User: What surface of this bacterial gamma-glutamylcyclotransferase does the antibody Fv cover?

Target: MKHPKVWTFFYGSYINLNVLHQVDLVPEHYEVARLNGFDIQIRPLANLVRSDQHCVYGIVATATHDELKRLYAHAEHVLGGVYLPEAVLTVTPDRAIRPALCYISPSMNTKPAANDYIDRIVGPARKFGFPTWYIDRLERFRP

Starting design: VH: EVQLVESGGGLVQPGGSLRLSCAASGFTFSFPQMHWVRQAPGKGLEWVAAIILMNDKTYYADSVKGRFTISADTSKNTAYLQMNSLRAEDTAVYYCSRGYLVSDDVVWGQGTLVTVSS VL: DIQMTQSPSSLSASVGDRVTITCRASQDIGRLLAWYQQKPGKAPKLLIYSASTLQSGVPSRFSGSRSGTDFTLTISSLQPEDFATYYCQQYIKLPWTFGQGTKVEIK

Folding the sequences together gives this model.
Amino acid sequence: MKHPKVWTFFYGSYINLNVLHQVDLVPEHYEVARLNGFDIQIRPLANLVRSDQHCVYGIVATATHDELKRLYAHAEHVLGGVYLPEAVLTVTPDRAIRPALCYISPSMNTKPAANDYIDRIVGPARKFGFPTWYIDRLERFRP
Amino acid sequence: EVQLVESGGGLVQPGGSLRLSCAASGFTFSFPQMHWVRQAPGKGLEWVAAIILMNDKTYYADSVKGRFTISADTSKNTAYLQMNSLRAEDTAVYYCSRGYLVSDDVVWGQGTLVTVSS
Amino acid sequence: DIQMTQSPSSLSASVGDRVTITCRASQDIGRLLAWYQQKPGKAPKLLIYSASTLQSGVPSRFSGSRSGTDFTLTISSLQPEDFATYYCQQYIKLPWTFGQGTKVEIK
């Protein structure tokens, strides 16, 4: 039985498709996207804050609600982060607007990020061709 | 080379206490999580405790809850298991293990033997 | 808690045999299952994760598969170094739970 799919915007370590597969999420479709009106924070985990002066690069990917439930339940037990879905509007490379779910943590104790956690974001970000200035922003979160 | 080395095992009487250490080398001890898993002589593997390194949340098996405390000192790259009110059934080899999100992060130590007997 | 029921508890086999070990989860764990090999006096060694993905450095004679909540480890042609005890483990949530183990012995 085929379950409904939703677009989801990933901006942290889950932009790595191999990681998604290893936690039992296999997107049928994905592409690079930008989310305006937010800024990324990695303290200690990737999260978003509202900002009219910034944008966030990531991957929009299709997922079932069951896949997302498993992913974010697993994230809580592995990463220690609690994330909740919000509706956002992303911009795809062909300038189309793509509505998506975006998981954002409502609270997070500020701590330095781990270097190997940053690597898990920066590596895939480079492979997807995110802008160099954005990669540099990600690198500045290293302790 | 990524390594975990347990220490602190030994012989202890019932009701006693022991503190195990798990020293990490070859990787940053701030991500993802650390576990203790034990194996009684001739028995299978039993998960004991976990700590999520980034937010210090802890989890325990029912068999040890209230008696054991897991902790970590990321500045020393070391996890600890404080074991109080020890019982004969706690006799086991205790392994520390790095939890995994992706397979290349899985690391197990060689274990330290804890024997609880009179 | 998620129970992992592993079978058989032991088996005897000869070098070159095809060996199959099964593990059943008491509830849906997706593909979040690992297989370990353990030799006496040694720590467990990860063989397979995500039900079917070989860990780096593990010989291709090892394979894993999934059907619903049933998982299978297969050794296509048993080698002398493969005589060991094998464990499955779910890692979808805590507490981590392991199968009771399967001892593979020389026939």

Advisor: It covers several helices and neighbouring loops, where hydrophobic side chains lie among charged ones. All structures and binding outcomes here are computed, not measured. Binder residues carry a VH or VL label, and the rest belong to the target. Numbering runs sequentially along each chain, without an antibody scheme.

User: Would swapping the starting design for one with VH Phe31 to Asp and VL Arg31 to Phe improve binding?

Advisor: VH Phe31 in CDR-H1 rests against Leu79, Asp116, Tyr117 and Arg120, while VL Arg31 in CDR-L1 forms a salt bridge with Asp24. The prediction is a large setback. No reliable pose emerges. Placing an acid near Asp116 or losing the bridge could be responsible.

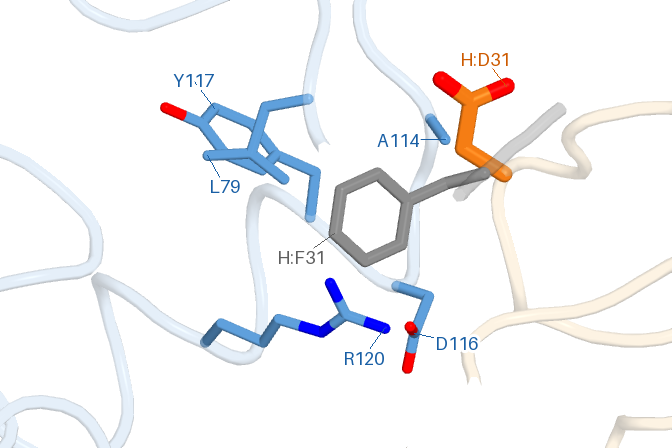
VH Phe31 to Asp near Leu79, Asp116 and Arg120, with the old side chain gray, the new one orange and target residues blue. Here and below, any dashes link polar atoms that lie close in one sampled model; the description keeps to bonds found in a majority of the models.

User: Give me a call on VH Arg98 to Phe: keep, cut, or indifferent?

Advisor: This CDR-H3 arginine makes a salt bridge with Asp116. Cut; predicted binding worsens sharply. The binder cannot be placed with confidence, plausibly because phenylalanine offers the aspartate no opposite charge.

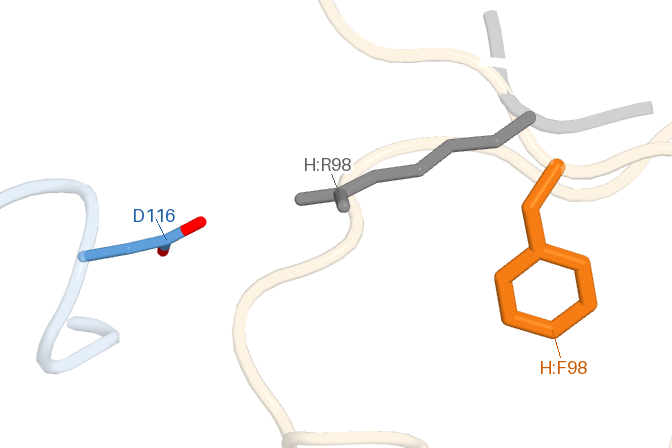
VH Arg98 to Phe beside Asp116.

User: Could VH Ser30 to Ile, VH Phe31 to Tyr and VH Tyr59 to Leu give a tighter hold?

Advisor: VH Ser30 grazes Ala114, VH Phe31 covers the patch around Leu79 and Tyr117, and VH Tyr59 in CDR-H2 has no lasting contact. No, the modelled hold is far looser. With no dependable pose, the contacts cannot show which replacement is responsible.

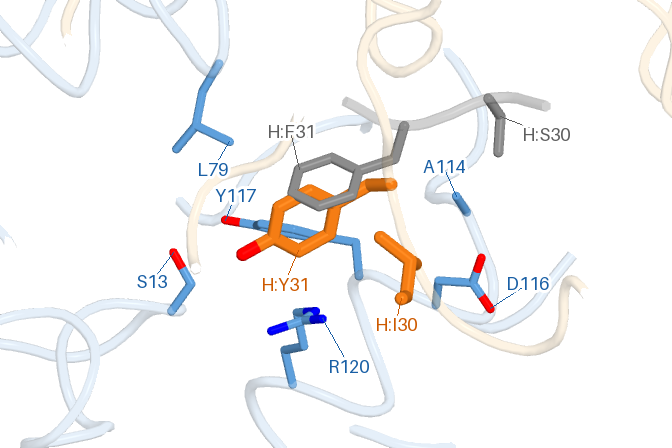
VH Phe31 to Tyr and VH Ser30 to Ile near Leu79, Ala114 and Tyr117.

User: Does VH Arg98 to Tyr disrupt association, promote it, or leave it alone?

Advisor: Again, the arginine pairs with Asp116. Association is predicted to be disrupted. The binding geometry is uncertain, but a hydroxyl apparently cannot stand in for the charge.

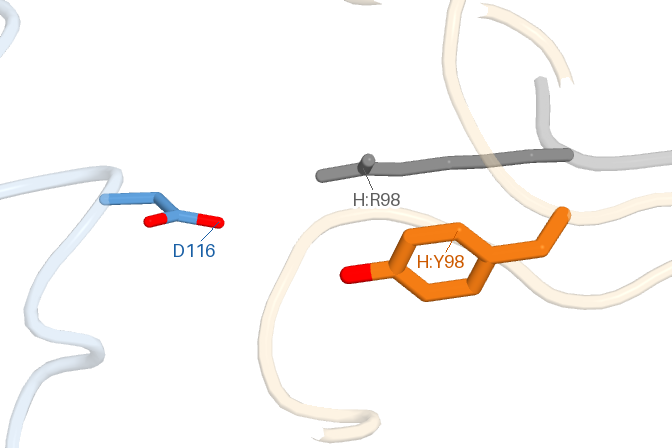
VH Arg98 to Tyr beside Asp116.

User: Does the VH Arg98 to Leu variant bind less or more avidly?

Advisor: This replaces the same partner of Asp116. Far less avidly, by prediction, and without a settled pose. Aliphatic and aromatic replacements both lose, suggesting that the salt bridge matters. The starting design remains the working design.

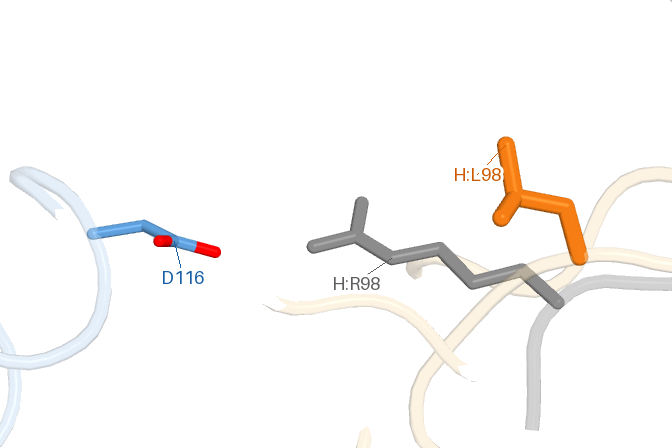
VH Arg98 to Leu beside Asp116.

User: Would adopting VH Phe31 to Tyr and VH Met54 to Ser improve the working design?

Advisor: VH Phe31 lies on the Leu79 patch. VH Met54 in CDR-H2 touches Pro44, Leu45 and Tyr117, and its backbone hydrogen-bonds to Lys111. Yes, a predicted improvement, and both carry forward. VH Tyr31 contacts Leu79, Ala114, Tyr117 and Arg120, while VH Ser54 retains Leu45 and hydrogen-bonds to the Leu79 backbone. That bond may outweigh the lost packing, though neither replacement is tested alone. Tyrosine, part of a losing trio earlier, is evidently acceptable in this company.

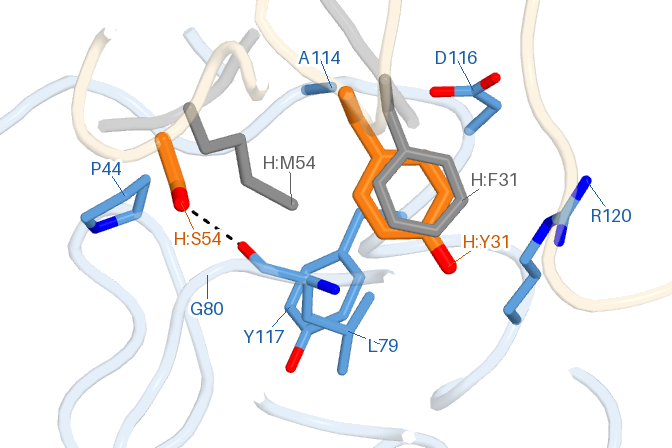
VH Phe31 to Tyr and VH Met54 to Ser near Pro44, Leu79 and Tyr117.

User: Keep, cut, or indifferent on VH Ser54 to Leu with VH Asp56 to Lys?

Advisor: The serine bonds to the Leu79 backbone, and the aspartate pairs with Lys111. Cut; computed binding is much worse. No trustworthy pose results. Leucine lacks the bonding hydroxyl and lysine could repel Lys111, so either may contribute.

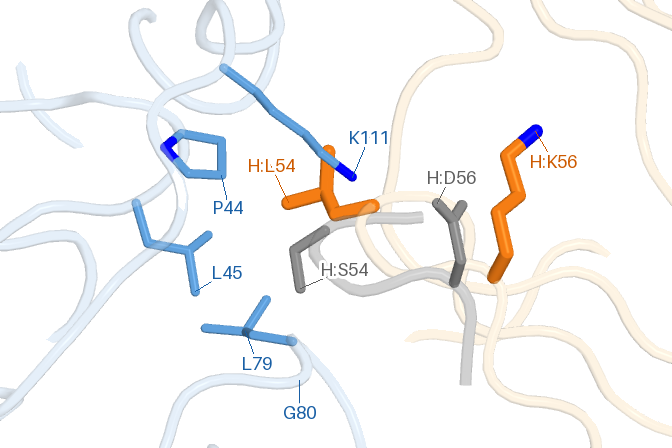
VH Ser54 to Leu and VH Asp56 to Lys near Leu45, Leu79 and Lys111.

User: Could VH Gln33 to Trp and VL Arg31 to Gln tighten the hold?

Advisor: VH Gln33 in CDR-H1 hydrogen-bonds to the backbones of His77 and Val78, and VL Arg31 leans on Asp24. No, a much looser hold is expected. The binder's placement is unresolved. Tryptophan may be too bulky so near the target backbone, but the VL replacement could also hurt.

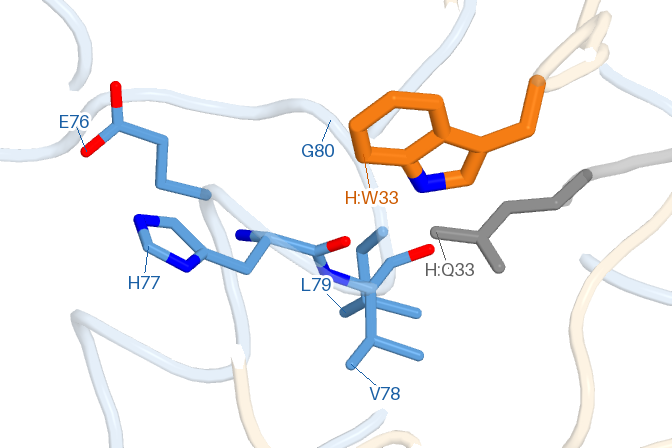
VH Gln33 to Trp near His77, Val78 and Leu79.

User: What does VH Tyr31 to Pro do to association?

Advisor: The tyrosine touches Leu79, Ala114, Tyr117 and Arg120. Predicted association is disrupted. Proline makes no persistent contact, and VL Arg31 loses its packing against Asp24. Besides removing the aromatic ring, proline may distort the loop.

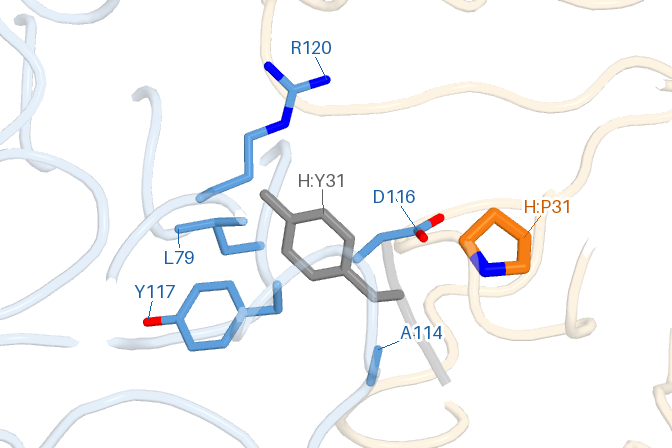
VH Tyr31 to Pro near Leu79, Tyr117 and Arg120.

User: With VH Leu101 to Glu, VH Ser103 to Gly and VL Ser52 to Asp, is binding less or more avid?

Advisor: In CDR-H3, VH Leu101 sits against Val78 and VH Ser103 brushes Gln22. VL Ser52 in CDR-L2 has no regular partner. More avid, as modelled, so all three join the working design. VH Glu101 hydrogen-bonds to Ser13, contacts Val19 and Leu79, and forms a salt bridge with Arg120. VL Ser50 gains a hydrogen bond to Gln22. The other two new residues make no stable contact, so glutamate's polar pairing is a plausible explanation, although this round does not isolate it.

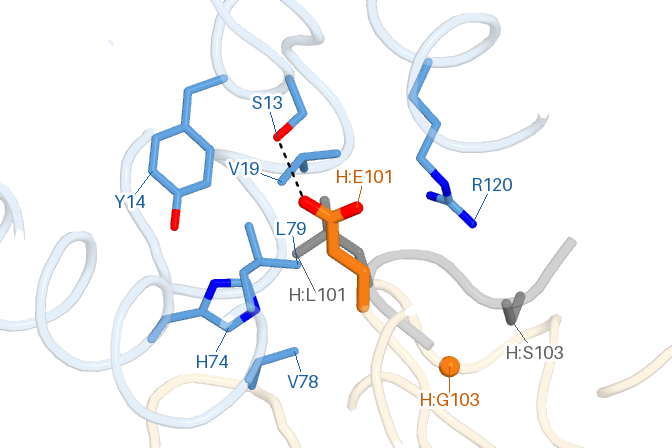
VH Leu101 to Glu and VH Ser103 to Gly near Ser13, Val78 and Arg120.

User: Would switching to VH Asn55 to Arg with VH Tyr100 to Trp be an improvement?

Advisor: VH Asn55 in CDR-H2 hydrogen-bonds to the Gly80 backbone, and VH Tyr100 in CDR-H3 skims Val78. No, a predicted setback. The arginine lies against Gly80 and Met108 without that bond, and the tryptophan still only skims Val78. VH Gln33 also loses its bond to His77. These losses may outweigh contacts gained at His74 and Leu79.

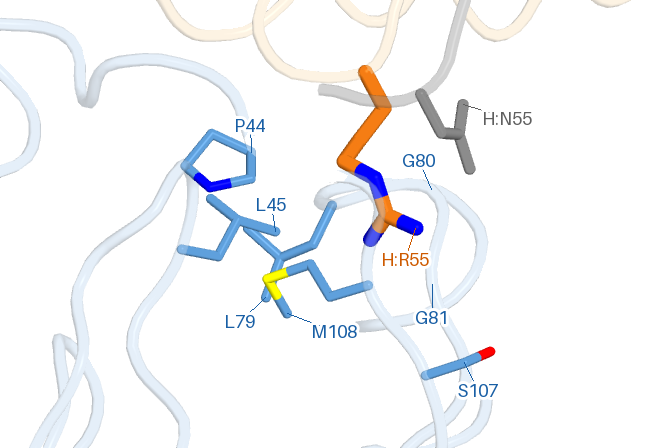
VH Asn55 to Arg near Gly80 and Met108.

User: What is your call on VH Tyr31 to His with VL Lys93 to Tyr?

Advisor: VH Tyr31 now touches Leu79, Ala114, Asp116 and Tyr117 and hydrogen-bonds to Arg120. VL Lys93 in CDR-L3 meets His77. Indifferent; predicted binding is about flat, so neither is kept. The histidine has no consistent contact, while VL Tyr93 reaches both Ala73 and His77. A gain on VL might be masking a loss on VH.

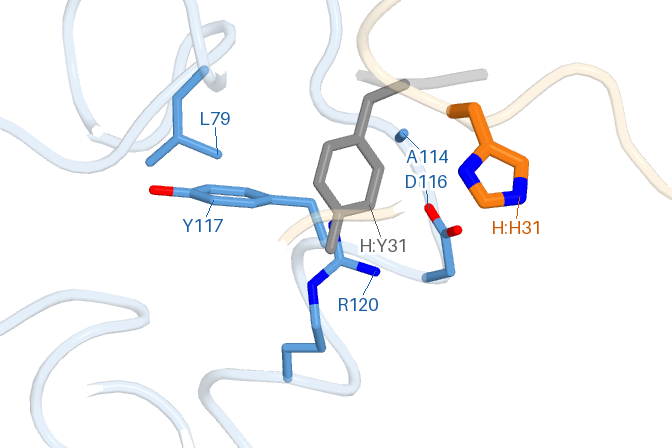
VH Tyr31 to His near Leu79, Tyr117 and Arg120.

User: Could VL Gly30 to Ala give a tighter hold?

Advisor: This CDR-L1 glycine hardly reaches Gln22 and Asp24. Yes, the computed hold is tighter, and alanine is kept. It nestles against Val23 and Asp24, so its methyl probably fills a small gap. Contacts shift elsewhere too: VL Leu32 gains His74, and the VH Glu101 backbone bonds to Gln22 as VL Ser50 lets go.

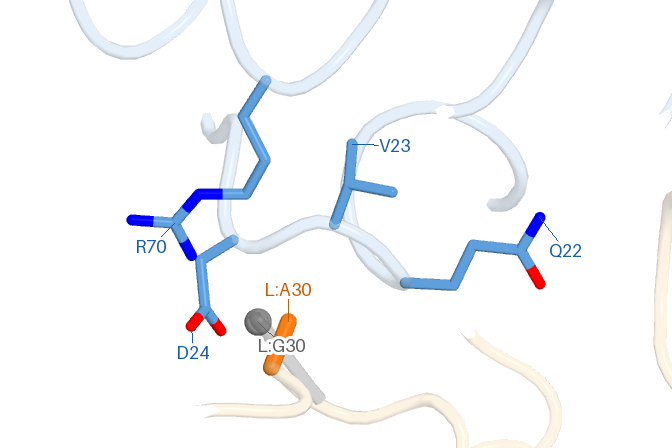
VL Gly30 to Ala near Gln22, Val23 and Asp24.

User: Do VH Asn55 to Met and VL Asp28 to Gln alter association?

Advisor: VH Asn55 bonds to the Gly80 backbone. VL Asp28 in CDR-L1 pairs with Arg70 but sits near the like-charged Asp24. Modelled association is essentially unaffected, and the working design stands. Methionine spreads over Pro44, Leu45, Gly80 and Met108, while glutamine just brushes Asp24. Added packing and reduced repulsion may balance the lost hydrogen bonds and salt bridge.

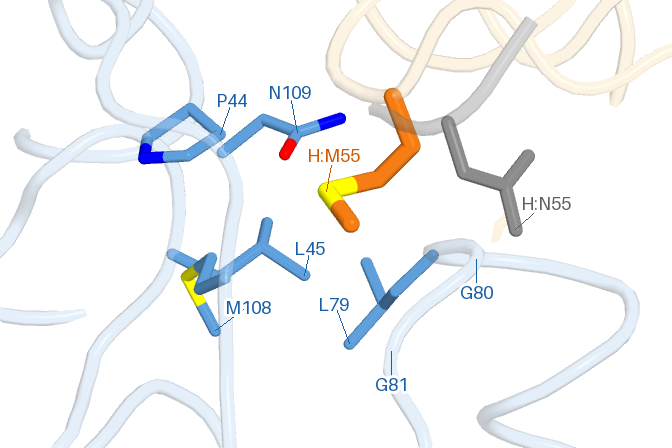
VH Asn55 to Met near Pro44, Leu45, Gly80 and Met108.

User: Does the VL Ala30 to Leu variant bind less or more avidly?

Advisor: The alanine contacts Val23 and Asp24. About equally avidly, by prediction, so alanine stays. Leucine keeps both contacts and adds Arg70, but VL Asp28 loses its salt bridge to that arginine, perhaps cancelling the gain.

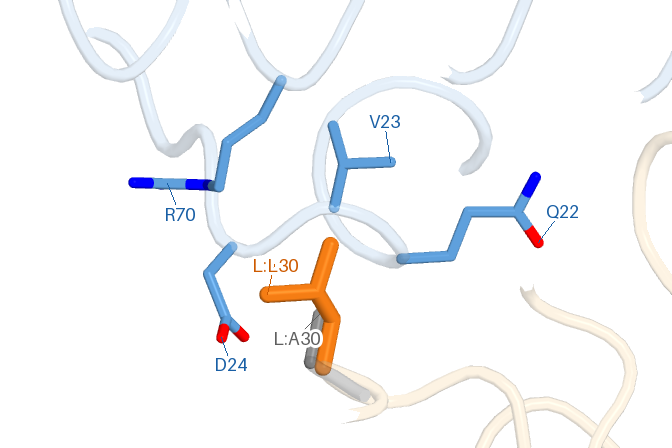
VL Ala30 to Leu near Val23, Asp24 and Arg70.

User: Would swapping the working design for the VH Tyr31 to Leu variant improve it?

Advisor: The tyrosine covers the Leu79 patch and bonds to Arg120. No, it is predicted to be a lateral change, and tyrosine stays. Leucine touches Pro44, Leu45, Ala114 and Tyr117. This alternative hydrophobic packing seems to compensate, suggesting that an aromatic ring is not essential.

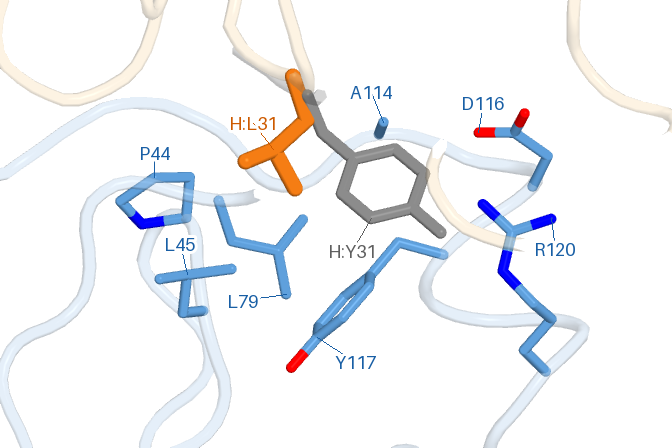
VH Tyr31 to Leu near Pro44, Leu45, Ala114 and Tyr117.

User: Which design comes out best, and what does this target want from a binder?

Advisor: The best design is: VH: EVQLVESGGGLVQPGGSLRLSCAASGFTFSYPQMHWVRQAPGKGLEWVAAIILSNDKTYYADSVKGRFTISADTSKNTAYLQMNSLRAEDTAVYYCSRGYEVGDDVVWGQGTLVTVSS VL: DIQMTQSPSSLSASVGDRVTITCRASQDIARLLAWYQQKPGKAPKLLIYSADTLQSGVPSRFSGSRSGTDFTLTISSLQPEDFATYYCQQYIKLPWTFGQGTKVEIK

It carries VH Tyr31, VH Ser54, VH Glu101, VH Gly103, VL Ala30 and VL Asp52. Its predicted binding is far better than the starting design's, and its interface is modelled with confidence.

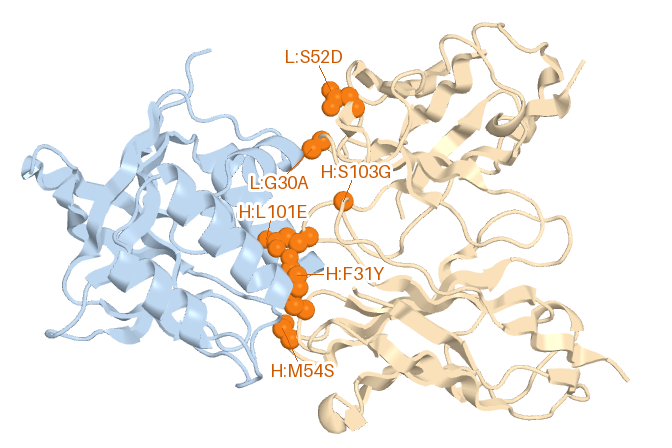
The whole final complex, with the target pale blue, the binder pale orange and side chains that differ from the start as orange spheres.

The predictions favor complementary charges: VH Arg98 against Asp116, VH Asp56 against Lys111, and VH Asp104 and VH Asp105 against Arg120. Of these, only the arginine is tested alone. They also favor compact hydrogen-bonding side chains along the target backbone from His77 to Gly80, supplied by VH Gln33, VH Ser54 and VH Asn55, although methionine at VH 55 is tolerated in a paired replacement.

VH 31 suits a packing side chain such as tyrosine or leucine. Glutamate at VH 101 reaches Ser13 and is favored as part of a trio. At VL 30, alanine is enough to meet Val23 and Asp24, and leucine adds no net benefit.

The predictions argue against uncharged, hydrophobic replacements for VH Arg98 and against proline at VH 31. Less certainly, because each comes with another replacement, they disfavor aspartate at VH 31, tryptophan at VH 33, leucine at VH 54, arginine at VH 55 and lysine at VH 56.